Fitting an antibody Fv to an Actinomycetes carrier domain-containing protein

The surface this Fv covers is strongly acidic. One part is a helix end and the loop after it, crowded with aspartates and glutamates; the other mixes more acids with hydrophobic side chains in short helices and a connecting loop. The target is a carrier domain-containing protein from Actinomycetes. All structures and binding effects here come from modelling, and none is an experimental result.

Target sequence: MITVVSDEVVRTTTLDIIVDELELDIEPADVDVDADLIDVYGADSLGLIQVLARVNKQLSIRVPREQVVDLRTVTLLVQRIIEIRDGKGADQ

Starting Fv: VH: QVQLQQSGPELVRPGVSVKISCKGSGYNFTKGQLHWVKQSHAKSLEWIGVFYLRRGDANYNQKFKGRATMTVDKSSSTAYMELARLTSEDSAIYYCARMRVNPKKYQLTFYWGQGTSVTVSS VL: DIVLTQSPASLAVSLGQRATISCRASESSILLLLALMNWFQQKPGQPPKLLISARSRLQSGVPARFIGSGSGTDFSLNIHPVEEDDTAMYFCQQSFDRIWTFGGGTKLEIK

A model of the two together, with the target as the first chain:
């Protein structure tokens, strides 16, 4: 039986990965999920690609790396992960 | 409030090592990034490397790899940068810098130590 | 490796006029990471101070007469109008894969 990860697990896992991978000096709960990860949190494309790689490793949800330029907030990234989990937007 | 206090000036002979300290107050050294930067007498800035506080490891500029060693003593909130085999070209001001994210202003910022002058004299 | 070529090396500008400082990143395998050019000001005897992050985001307490712009490999800092307090060294800086690179610096003097 395959267990589908909940929206909350997606959000908490993604936040933990972002804080860890970008080496942020804040707690996951203090991340502004609507702030631009590049402009506010200093992410670069390589850092965001590595976030997506760790999401795939931990959640088995692969976001295509070419989408990284459009996924500049935690909210957008989590929405995209949930869409792929649900079988939507994977064809896009 | 974050403050970084660096150790005082060093006058050393060529061929020896110097170890510079950078003590933080107003926050602990449990996570985030601590950078080290050299400023030569020509005023140019050179990045030495970064220490990743949560992971406990460092990434060095290749120019300094093998000569620079960055460490942190978390119990005293003190970072160290040791530079070995000094020459006159290492005479410079050395800074530590802490990268911070201000969640209320949605901006990166950096807090710098006051600098440590190192003079290598024959 | 990224090299930042900053120009001019020295600039003297009359009070109230415009100062323009250019910074060009060398070509390298840069992904679509377009907005990590930072600008630092350094006054004598002080550490560098961040003025602008992410190409154009003004730091708290920095006057709006400091304007960062650019894209791709070509970036600039404009100061208009210049004031006496603007006499300083200015550095562009970029972070890529957590490696910092600095431009060579520009000395700005007010006539």
């Amino acid at each position: 039986m395959i267990t589908v990860v909940s929206d909350e697990v997606v959000r908490t896992t993604t936040l933990d990965i972002i804080v860890d991978e970008l080496e942020l000096d804040i707690e996951p709960a203090d991340v502004d999920v609507d702030a631009d990860l590049i402009d506010v949190y200093g992410a670069d494309s390589l850092g965001l690609i590595q976030v997506l790689a760790r999401v795939n490793k931990q959640l088995s949800i692969r976001v295509p790396r070419e989408q990284v330029v459009d996924l500049r907030t935690v909210t957008l990234l989590v929405q995209r992960i949930i869409e792929i989990r649900d079988g939507k937007g994977a064809d896009q | 409030q974050v403050q970084l206090q660096q150790s005082g000036p060093e006058l050393v002979r060529p061929g020896v090592s110097v170890k510079i300290s950078c003590k933080g107050s107003g926050y602990n050294f449990t996570k985030g990034q601590l950078h080290w930067v050299k400023q030569s007498h020509a005023k140019s800035l050179e990045w030495i490397g970064v220490f990743y506080l949560r992971r406990g490891d460092a990434n060095y500029n290749q120019k300094f790899k093998g000569r620079a060693t960055m460490t942190v003593d978390k119990s005293s909130s003190t970072a160290y940068m040791e530079l070995a085999r000094l020459t006159s070209e290492d005479s410079a001001i050395y800074y530590c810098a802490r990268m911070r994210v201000n969640p209320k202003k949605y901006q990166l910022t950096f807090y710098w130590g006051q600098g440590t002058s190192v003079t290598v004299s024959s | 490796d990224i090299v930042l070529t900053q120009s001019p090396a020295s600039l003297a500008v009359s009070l109230g006029q415009r100062a323009t400082i250019s910074c060009r990143a060398s070509e390298s395998s840069i992904l679509l990471l377009l907005a990590l050019m930072n600008w630092f000001q350094q006054k004598p005897g002080q550490p560098p101070k961040l003025l602008i992050s992410a190409r154009s985001r003004l730091q708290s307490g920095v006057p709006a007469r400091f304007i960062g712009s650019g894209s791709g490999t070509d970036f600039s800092l404009n100061i208009h109008p210049v004031e006496e307090d603007d006499t300083a060294m200015y550095f562009c800086q970029q972070s890529f894969d957590r490696i910092w690179t600095f431009g060579g610096g520009t000395k700005l003097e007010i006539k």

Numbering runs sequentially along each chain, rather than by an antibody scheme. Each mutant is built on, and compared with, the best design so far, the incumbent.

Mutant 1. Heavy-chain Arg54 to Tyr replaces a salt bridge partner of target Asp20, while light-chain Asp97 to Tyr changes a residue touching target Asp44 and Leu46. Computed binding goes down sharply. The model cannot place this mutant reliably, so there are no new contacts to separate the two swaps.

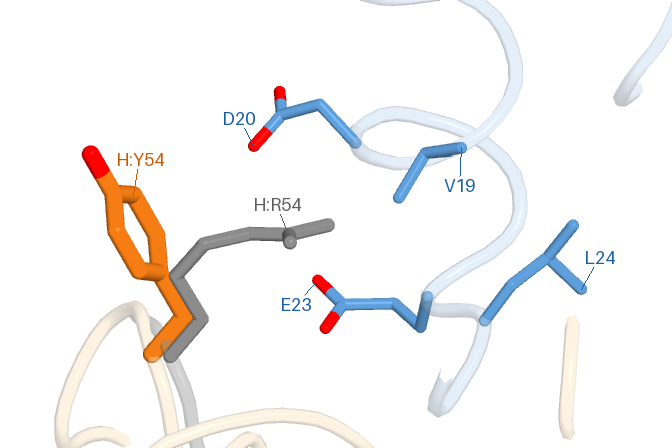
Heavy-chain Arg54 to Tyr, overlaid on the earlier pose, with the old side chain gray, the new one orange and target Val19, Asp20, Glu23 and Leu24 blue. Dashes in these pictures mark polar contacts in a single prediction; some don't hold up in repeat predictions, and the text doesn't count them.

Mutant 2. The swaps are heavy-chain Leu108 to Asn, where the backbone hydrogen-bonds to target Val40, and light-chain Leu31 to Val, against target Ser45. Predicted binding is far weaker, again without a trustworthy pose. Both swaps remove nonpolar surface, which may matter, but either could be responsible.

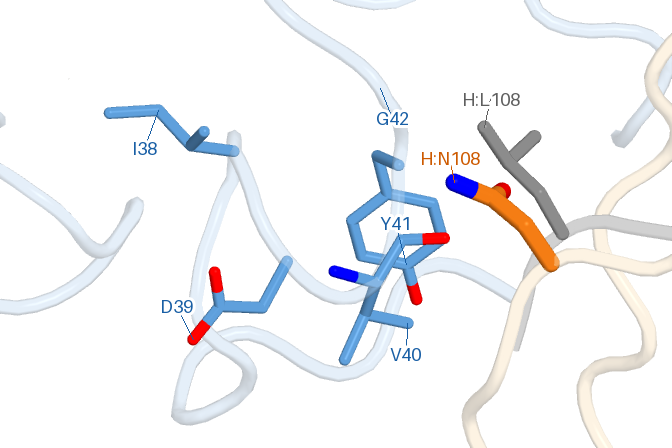
Heavy-chain Leu108 to Asn beside target Ile38 through Gly42.

Mutant 3. Heavy-chain Leu53 to Ile alters a residue with no steady contact, and heavy-chain Leu108 to Tyr revisits the backbone partner of target Val40. The modelled interaction gets stronger, and both swaps carry forward. Tyr108 keeps the backbone bond and adds packing on target Asp39 and Gly42, plausibly because a flat ring covers more surface. The backbones of heavy-chain Ile53 and Gly32 also bond to target Glu23, so either region could supply the gain.

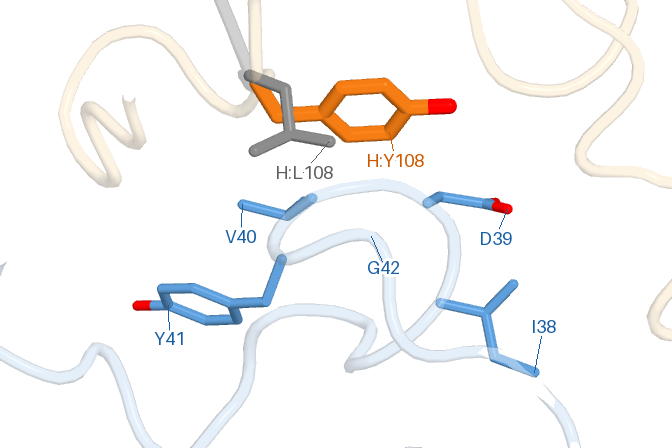
Heavy-chain Leu108 to Tyr near target Asp39, Val40 and Gly42.

Mutant 4. Heavy-chain Tyr106, which hydrogen-bonds to target Asp32 and packs on Ala35 and Val40, becomes Lys. Light-chain Phe96, just brushing target Asp44 and Ser45, becomes Gly. This mutant scores above the incumbent and replaces it. Lys106 makes a salt bridge to Asp32 while still lying against Val40. Gly96 forms backbone bonds with target Ser45 and Leu46, though light-chain Asp97 loses its contacts. Charge pairing and a closer backbone approach are both plausible contributors.

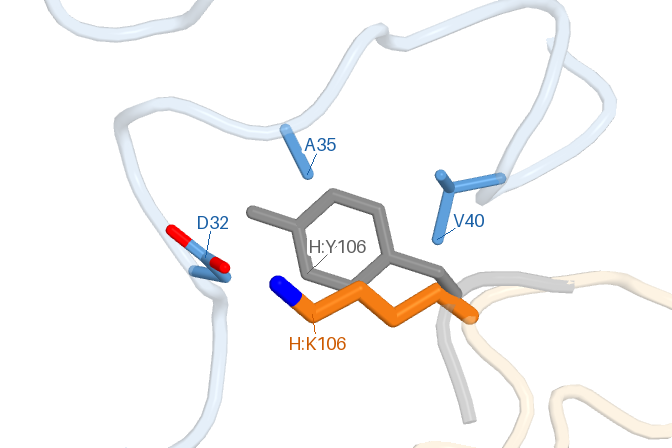
Heavy-chain Tyr106 to Lys with target Asp32, Ala35 and Val40.

Mutant 5. Heavy-chain Gly32 to Thr adds a side chain where the backbone bonds to target Glu23; light-chain Ala54 to Ser adds a hydroxyl against target Asp39. The pair is predicted to destabilize the complex. Ser54 keeps its packing, but Thr32 loses the bond, and heavy-chain Lys31 and Gln33 lose theirs to the target backbone. That pattern suggests crowding at position 32.

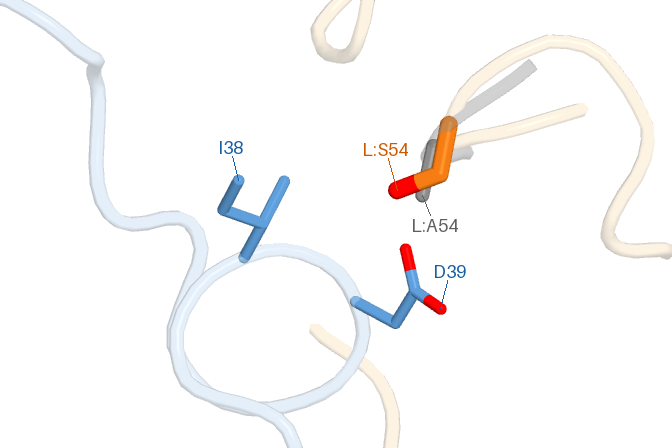
Light-chain Ala54 to Ser beside target Ile38 and Asp39.

Mutant 6. Heavy-chain Arg55 bonds to the backbone of target Asp20 and Glu21 and pairs with Glu23. It becomes His, while light-chain Leu34, on target Ile38 and Val69, becomes Phe. Computed binding is essentially unchanged, so the incumbent stays. His55 hydrogen-bonds to Asp20, and Phe34 spreads over target Ile38, Asp44, Ser45 and Leu48. The wider packing may offset lost bonds to Glu23.

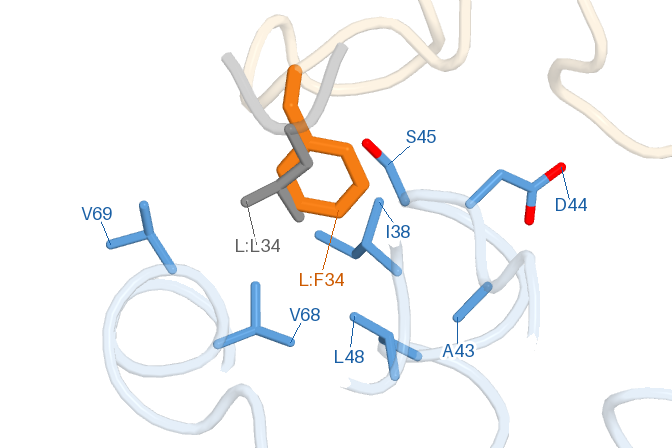
Light-chain Leu34 to Phe with target Ile38, Asp44, Ser45, Leu48 and Val69.

Mutant 7. Heavy-chain Arg55 to Tyr changes that same partner of the target's acidic helix end, alongside heavy-chain Gln107 to Asp, on the fringe of target Asp39 and Val40. The result scores far below the incumbent. Tyr55 only grazes Asp20 and Glu23, and Asp107 hardly reaches Val40. Losing a good hydrogen-bond donor while adding negative charge probably suits this surface poorly.

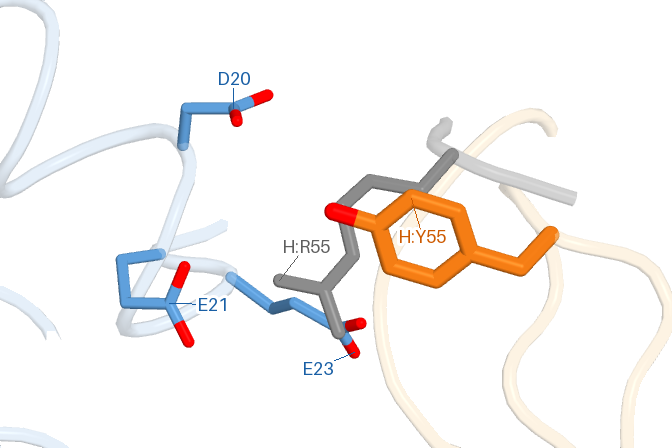
Heavy-chain Arg55 to Tyr facing target Asp20, Glu21 and Glu23.

Mutant 8. Two glycines change: heavy-chain Gly32 to Asn and light-chain Gly96 to Ile. Their backbones bond to target Glu23 and to target Ser45 and Leu46, respectively. Predicted binding is weaker. Neither replacement keeps those bonds, and heavy-chain Lys31 loses contact with target Asp25 and Ile26. Side chains here may prevent the loops from settling close enough.

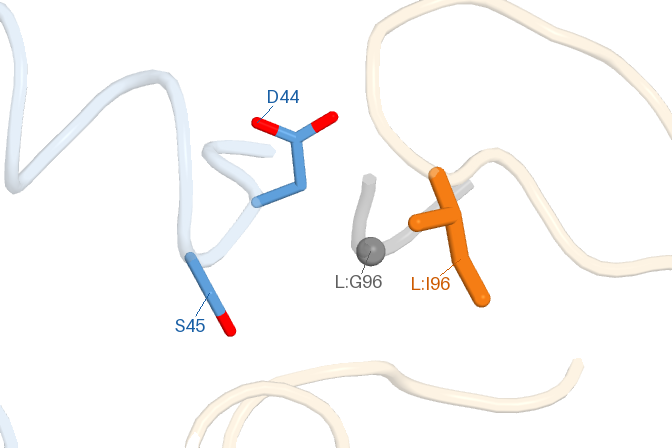
Light-chain Gly96 to Ile near target Asp44 and Ser45.

Mutant 9. Heavy-chain Arg54 to Gly and Arg55 to Lys change neighbours that pair with target Asp20 and Glu23, respectively. The mutant scores level with the incumbent and is not kept. Both salt bridges go, but both backbones bond to Glu23, Lys55 still reaches the target Glu21 backbone, and heavy-chain Arg98 gains a bridge to target Asp25. The Asp20 bridge therefore looks dispensable.

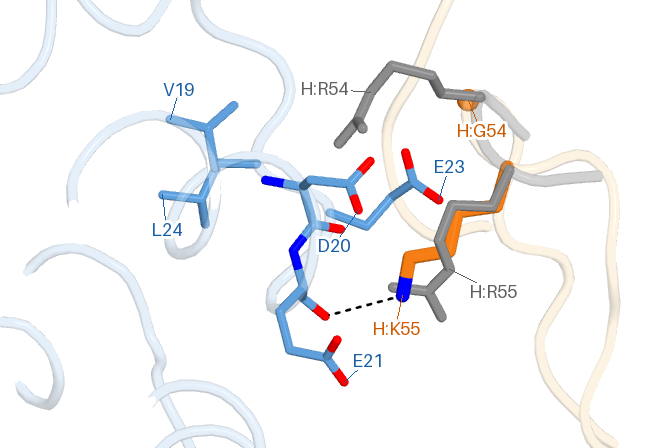
Heavy-chain Arg54 to Gly and Arg55 to Lys with target Asp20, Glu21 and Glu23.

Mutant 10. Heavy-chain Tyr108 to Thr removes the ring lying on target Asp39 and Gly42, and light-chain Gly96 to Tyr puts one at the backbone contact with target Ser45 and Leu46. Computed binding goes down. Thr108 adds a hydrogen bond to target Val40 but gives up the packing, while Tyr96 loses the backbone bonds. Either loss could outweigh the extra bond.

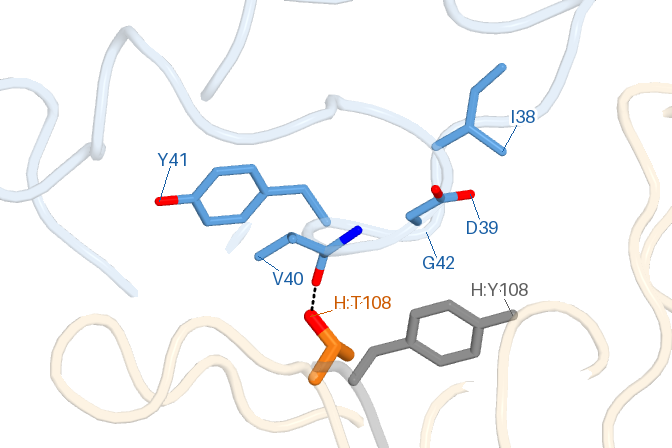
Heavy-chain Tyr108 to Thr beside target Asp39, Val40 and Gly42.

Mutant 11. Heavy-chain Arg54 to Gly again removes the partner of target Asp20, now with heavy-chain Met99 to Phe, at a position loosely touching target Leu24, Asp25 and Tyr41. These swaps are predicted to stabilize the complex, and this becomes the incumbent. Phe99 packs on Leu24, Gly54 keeps its backbone bond to target Glu23, and the heavy-chain Arg98 bridge to Asp25 appears again. Light-chain Gly96 loses its bond to target Leu46. Covering a hydrophobic spot among the acids is a likely benefit, though Phe99 is not tested alone.

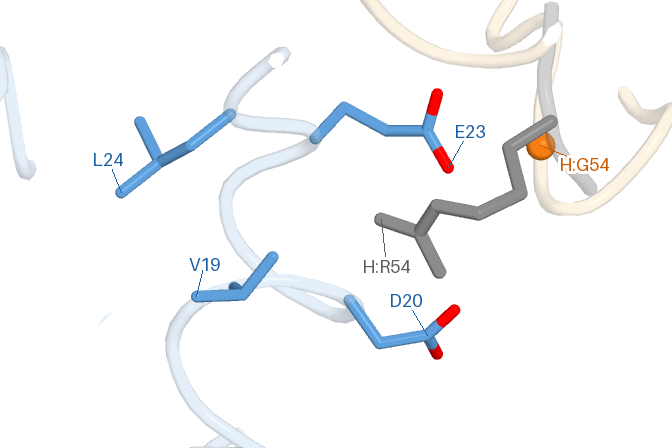
Heavy-chain Arg54 to Gly near target Val19, Asp20, Glu23 and Leu24.

Mutant 12. Heavy-chain Arg55 to Asp reverses the charge facing target Asp20, Glu21 and Glu23, and light-chain Leu32 to Ala trims a residue packed on target Ile38 and Ser45. The modelled interaction gets much weaker. Asp55 sits close to the like-charged Glu23, Ala32 has no lasting contact, and salt bridges to target Glu27 and Asp44 disappear. Repulsion is the likeliest cause, although lost packing may contribute.

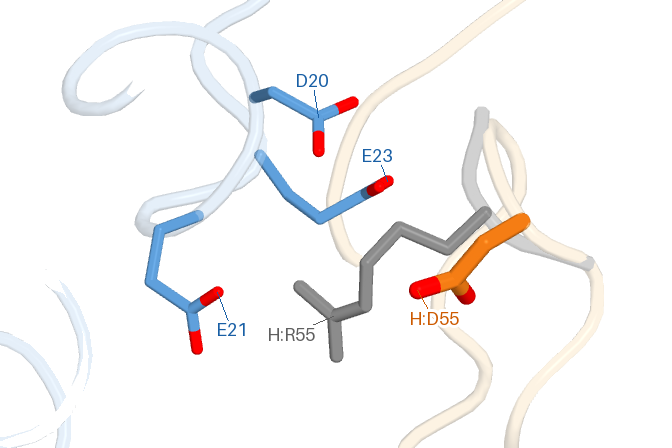
Heavy-chain Arg55 to Asp facing target Asp20, Glu21 and Glu23.

Mutant 13. Heavy-chain Tyr108 to Trp enlarges the ring on target Asp39 and Gly42; light-chain Ser95 to Phe enlarges a residue skimming target Asp44. This scores below the incumbent. Trp108 adds bonds to the backbone of target Ile38 and Asp39, and Phe95 packs on Gly42 and Asp44. However, heavy-chain Lys31 and light-chain Arg98 lose their bridges to target Glu27 and Asp44, so the added bulk may shift the Fv.

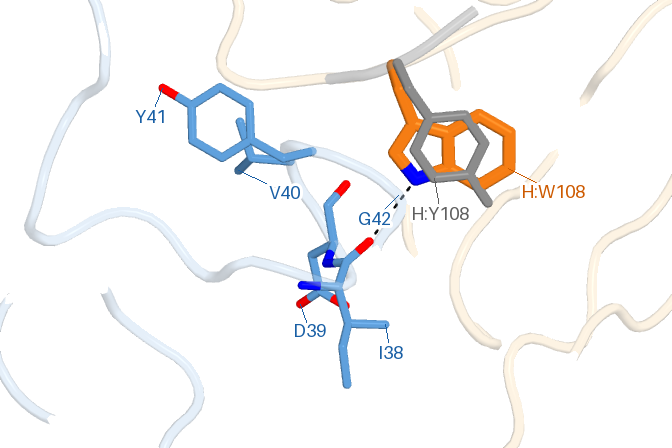
Heavy-chain Tyr108 to Trp with target Ile38 through Gly42.

Mutant 14. Light-chain Leu32 to Ala, against target Ile38 and Ser45, is paired with light-chain Leu36 to Ile, against target Ile38, Gly42 and Asp44. Predicted binding holds about steady, and the incumbent remains. Ala32 only brushes target Val69, while Ile36 still covers Ile38 and Asp44. Since Ala32 is tolerated here, heavy-chain Asp55 looks more responsible for the drop in mutant 12.

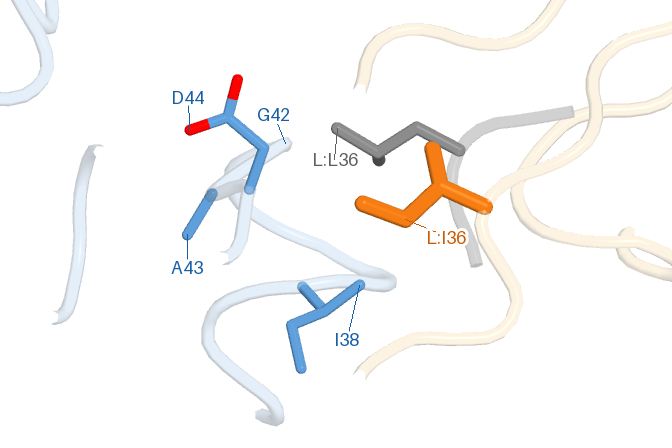
Light-chain Leu36 to Ile beside target Ile38, Gly42 and Asp44.

Mutant 15. Heavy-chain Gly32 to Tyr puts a ring at the backbone contact with target Glu23, and light-chain Leu36 to Asn makes the packing partner of target Ile38, Gly42 and Asp44 polar. Computed binding goes down steeply, and no dependable pose emerges. Crowding and lost hydrophobic contact are both plausible, but cannot be separated.

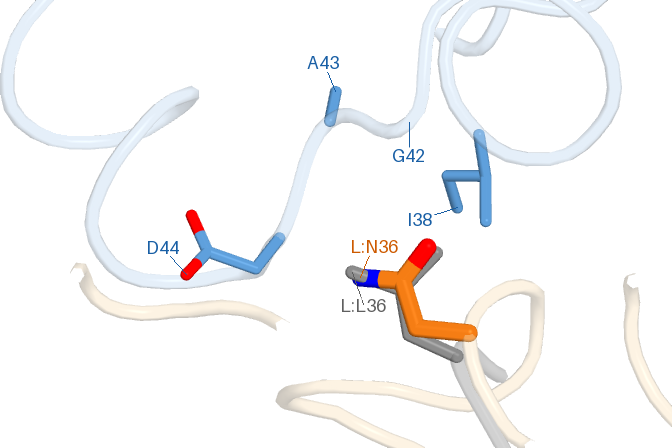
Light-chain Leu36 to Asn, overlaid on the earlier pose, with target Ile38, Gly42 and Asp44.

Mutant 16. Heavy-chain Lys31, which touches target Asp25 and Ile26 and pairs with Glu27, becomes Arg. Light-chain Asp97, only lightly touching target Asp44 and Leu46, becomes Asn. The modelled interaction is about as strong as before, so neither is kept. Arg31 preserves the salt bridge and the bond to the Ile26 backbone, and Asn97 gains a backbone bond to Asp44. Either positive residue seems adequate at 31.

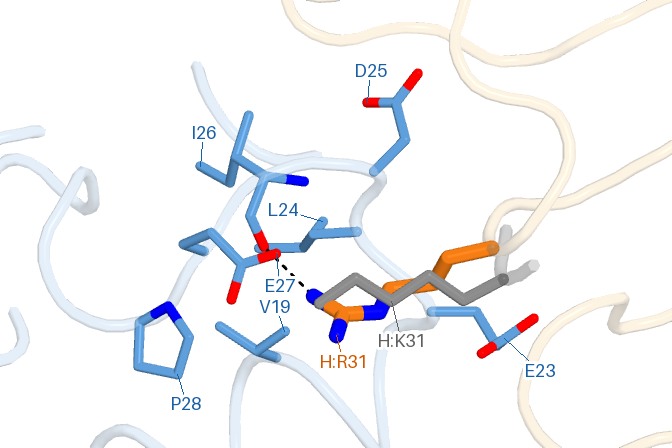
Heavy-chain Lys31 to Arg along target Leu24 through Glu27.

Mutant 17. Heavy-chain Arg98 to His replaces a salt bridge partner of target Asp25, and light-chain Gly96 to Ser changes a residue now barely reaching target Asp44. Predicted binding is weaker. Ser96 makes a backbone bond to target Leu46, but His98 has no steady contact, and light-chain Arg98 loses its bridge to Asp44. The two missing charge pairs probably cost more than the new contacts return.

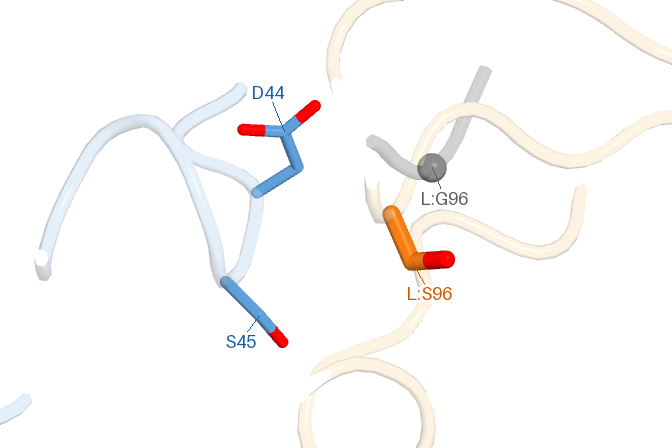
Light-chain Gly96 to Ser near target Asp44 and Ser45.

The best design overall is mutant 11, with predicted binding far stronger than at the start and a confidently modelled interface. It carries heavy-chain Leu53 to Ile, Arg54 to Gly, Met99 to Phe, Tyr106 to Lys and Leu108 to Tyr, plus light-chain Phe96 to Gly.

Final Fv: VH: QVQLQQSGPELVRPGVSVKISCKGSGYNFTKGQLHWVKQSHAKSLEWIGVFYIGRGDANYNQKFKGRATMTVDKSSSTAYMELARLTSEDSAIYYCARFRVNPKKKQYTFYWGQGTSVTVSS VL: DIVLTQSPASLAVSLGQRATISCRASESSILLLLALMNWFQQKPGQPPKLLISARSRLQSGVPARFIGSGSGTDFSLNIHPVEEDDTAMYFCQQSGDRIWTFGGGTKLEIK

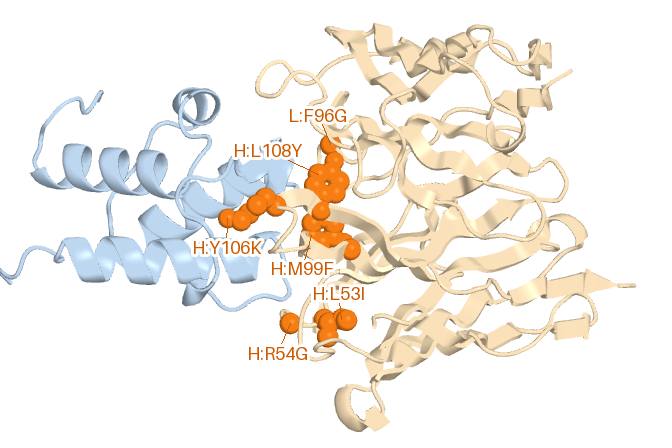
The whole final complex, with the target pale blue, the binder pale orange and side chains that differ from the start as orange spheres.

So what does this target want? The predictions favor positive side chains aimed at particular acids: heavy-chain Lys or Arg31 at target Glu27, Arg98 and Arg100 at Asp25, and Lys106 at Asp32, with light-chain Arg98 at target Glu21 and Asp44. Heavy-chain 55 suits a hydrogen-bond donor, with Arg, Lys and His all tolerated, whereas heavy-chain 54 needs no charge. Target Glu23 is held largely by the backbones of heavy-chain 32 and 53 to 55.

For packing, they favor heavy-chain Phe99 on target Leu24, heavy-chain Tyr108 across target Asp39 and Gly42, and Leu or Ile at light-chain 36 on target Ile38. They argue against Asp or Tyr at heavy-chain 55, replacing Tyr108, or adding side chains at heavy-chain Gly32 and light-chain Gly96. Every mutant contains two swaps, so these single-position preferences remain inferences.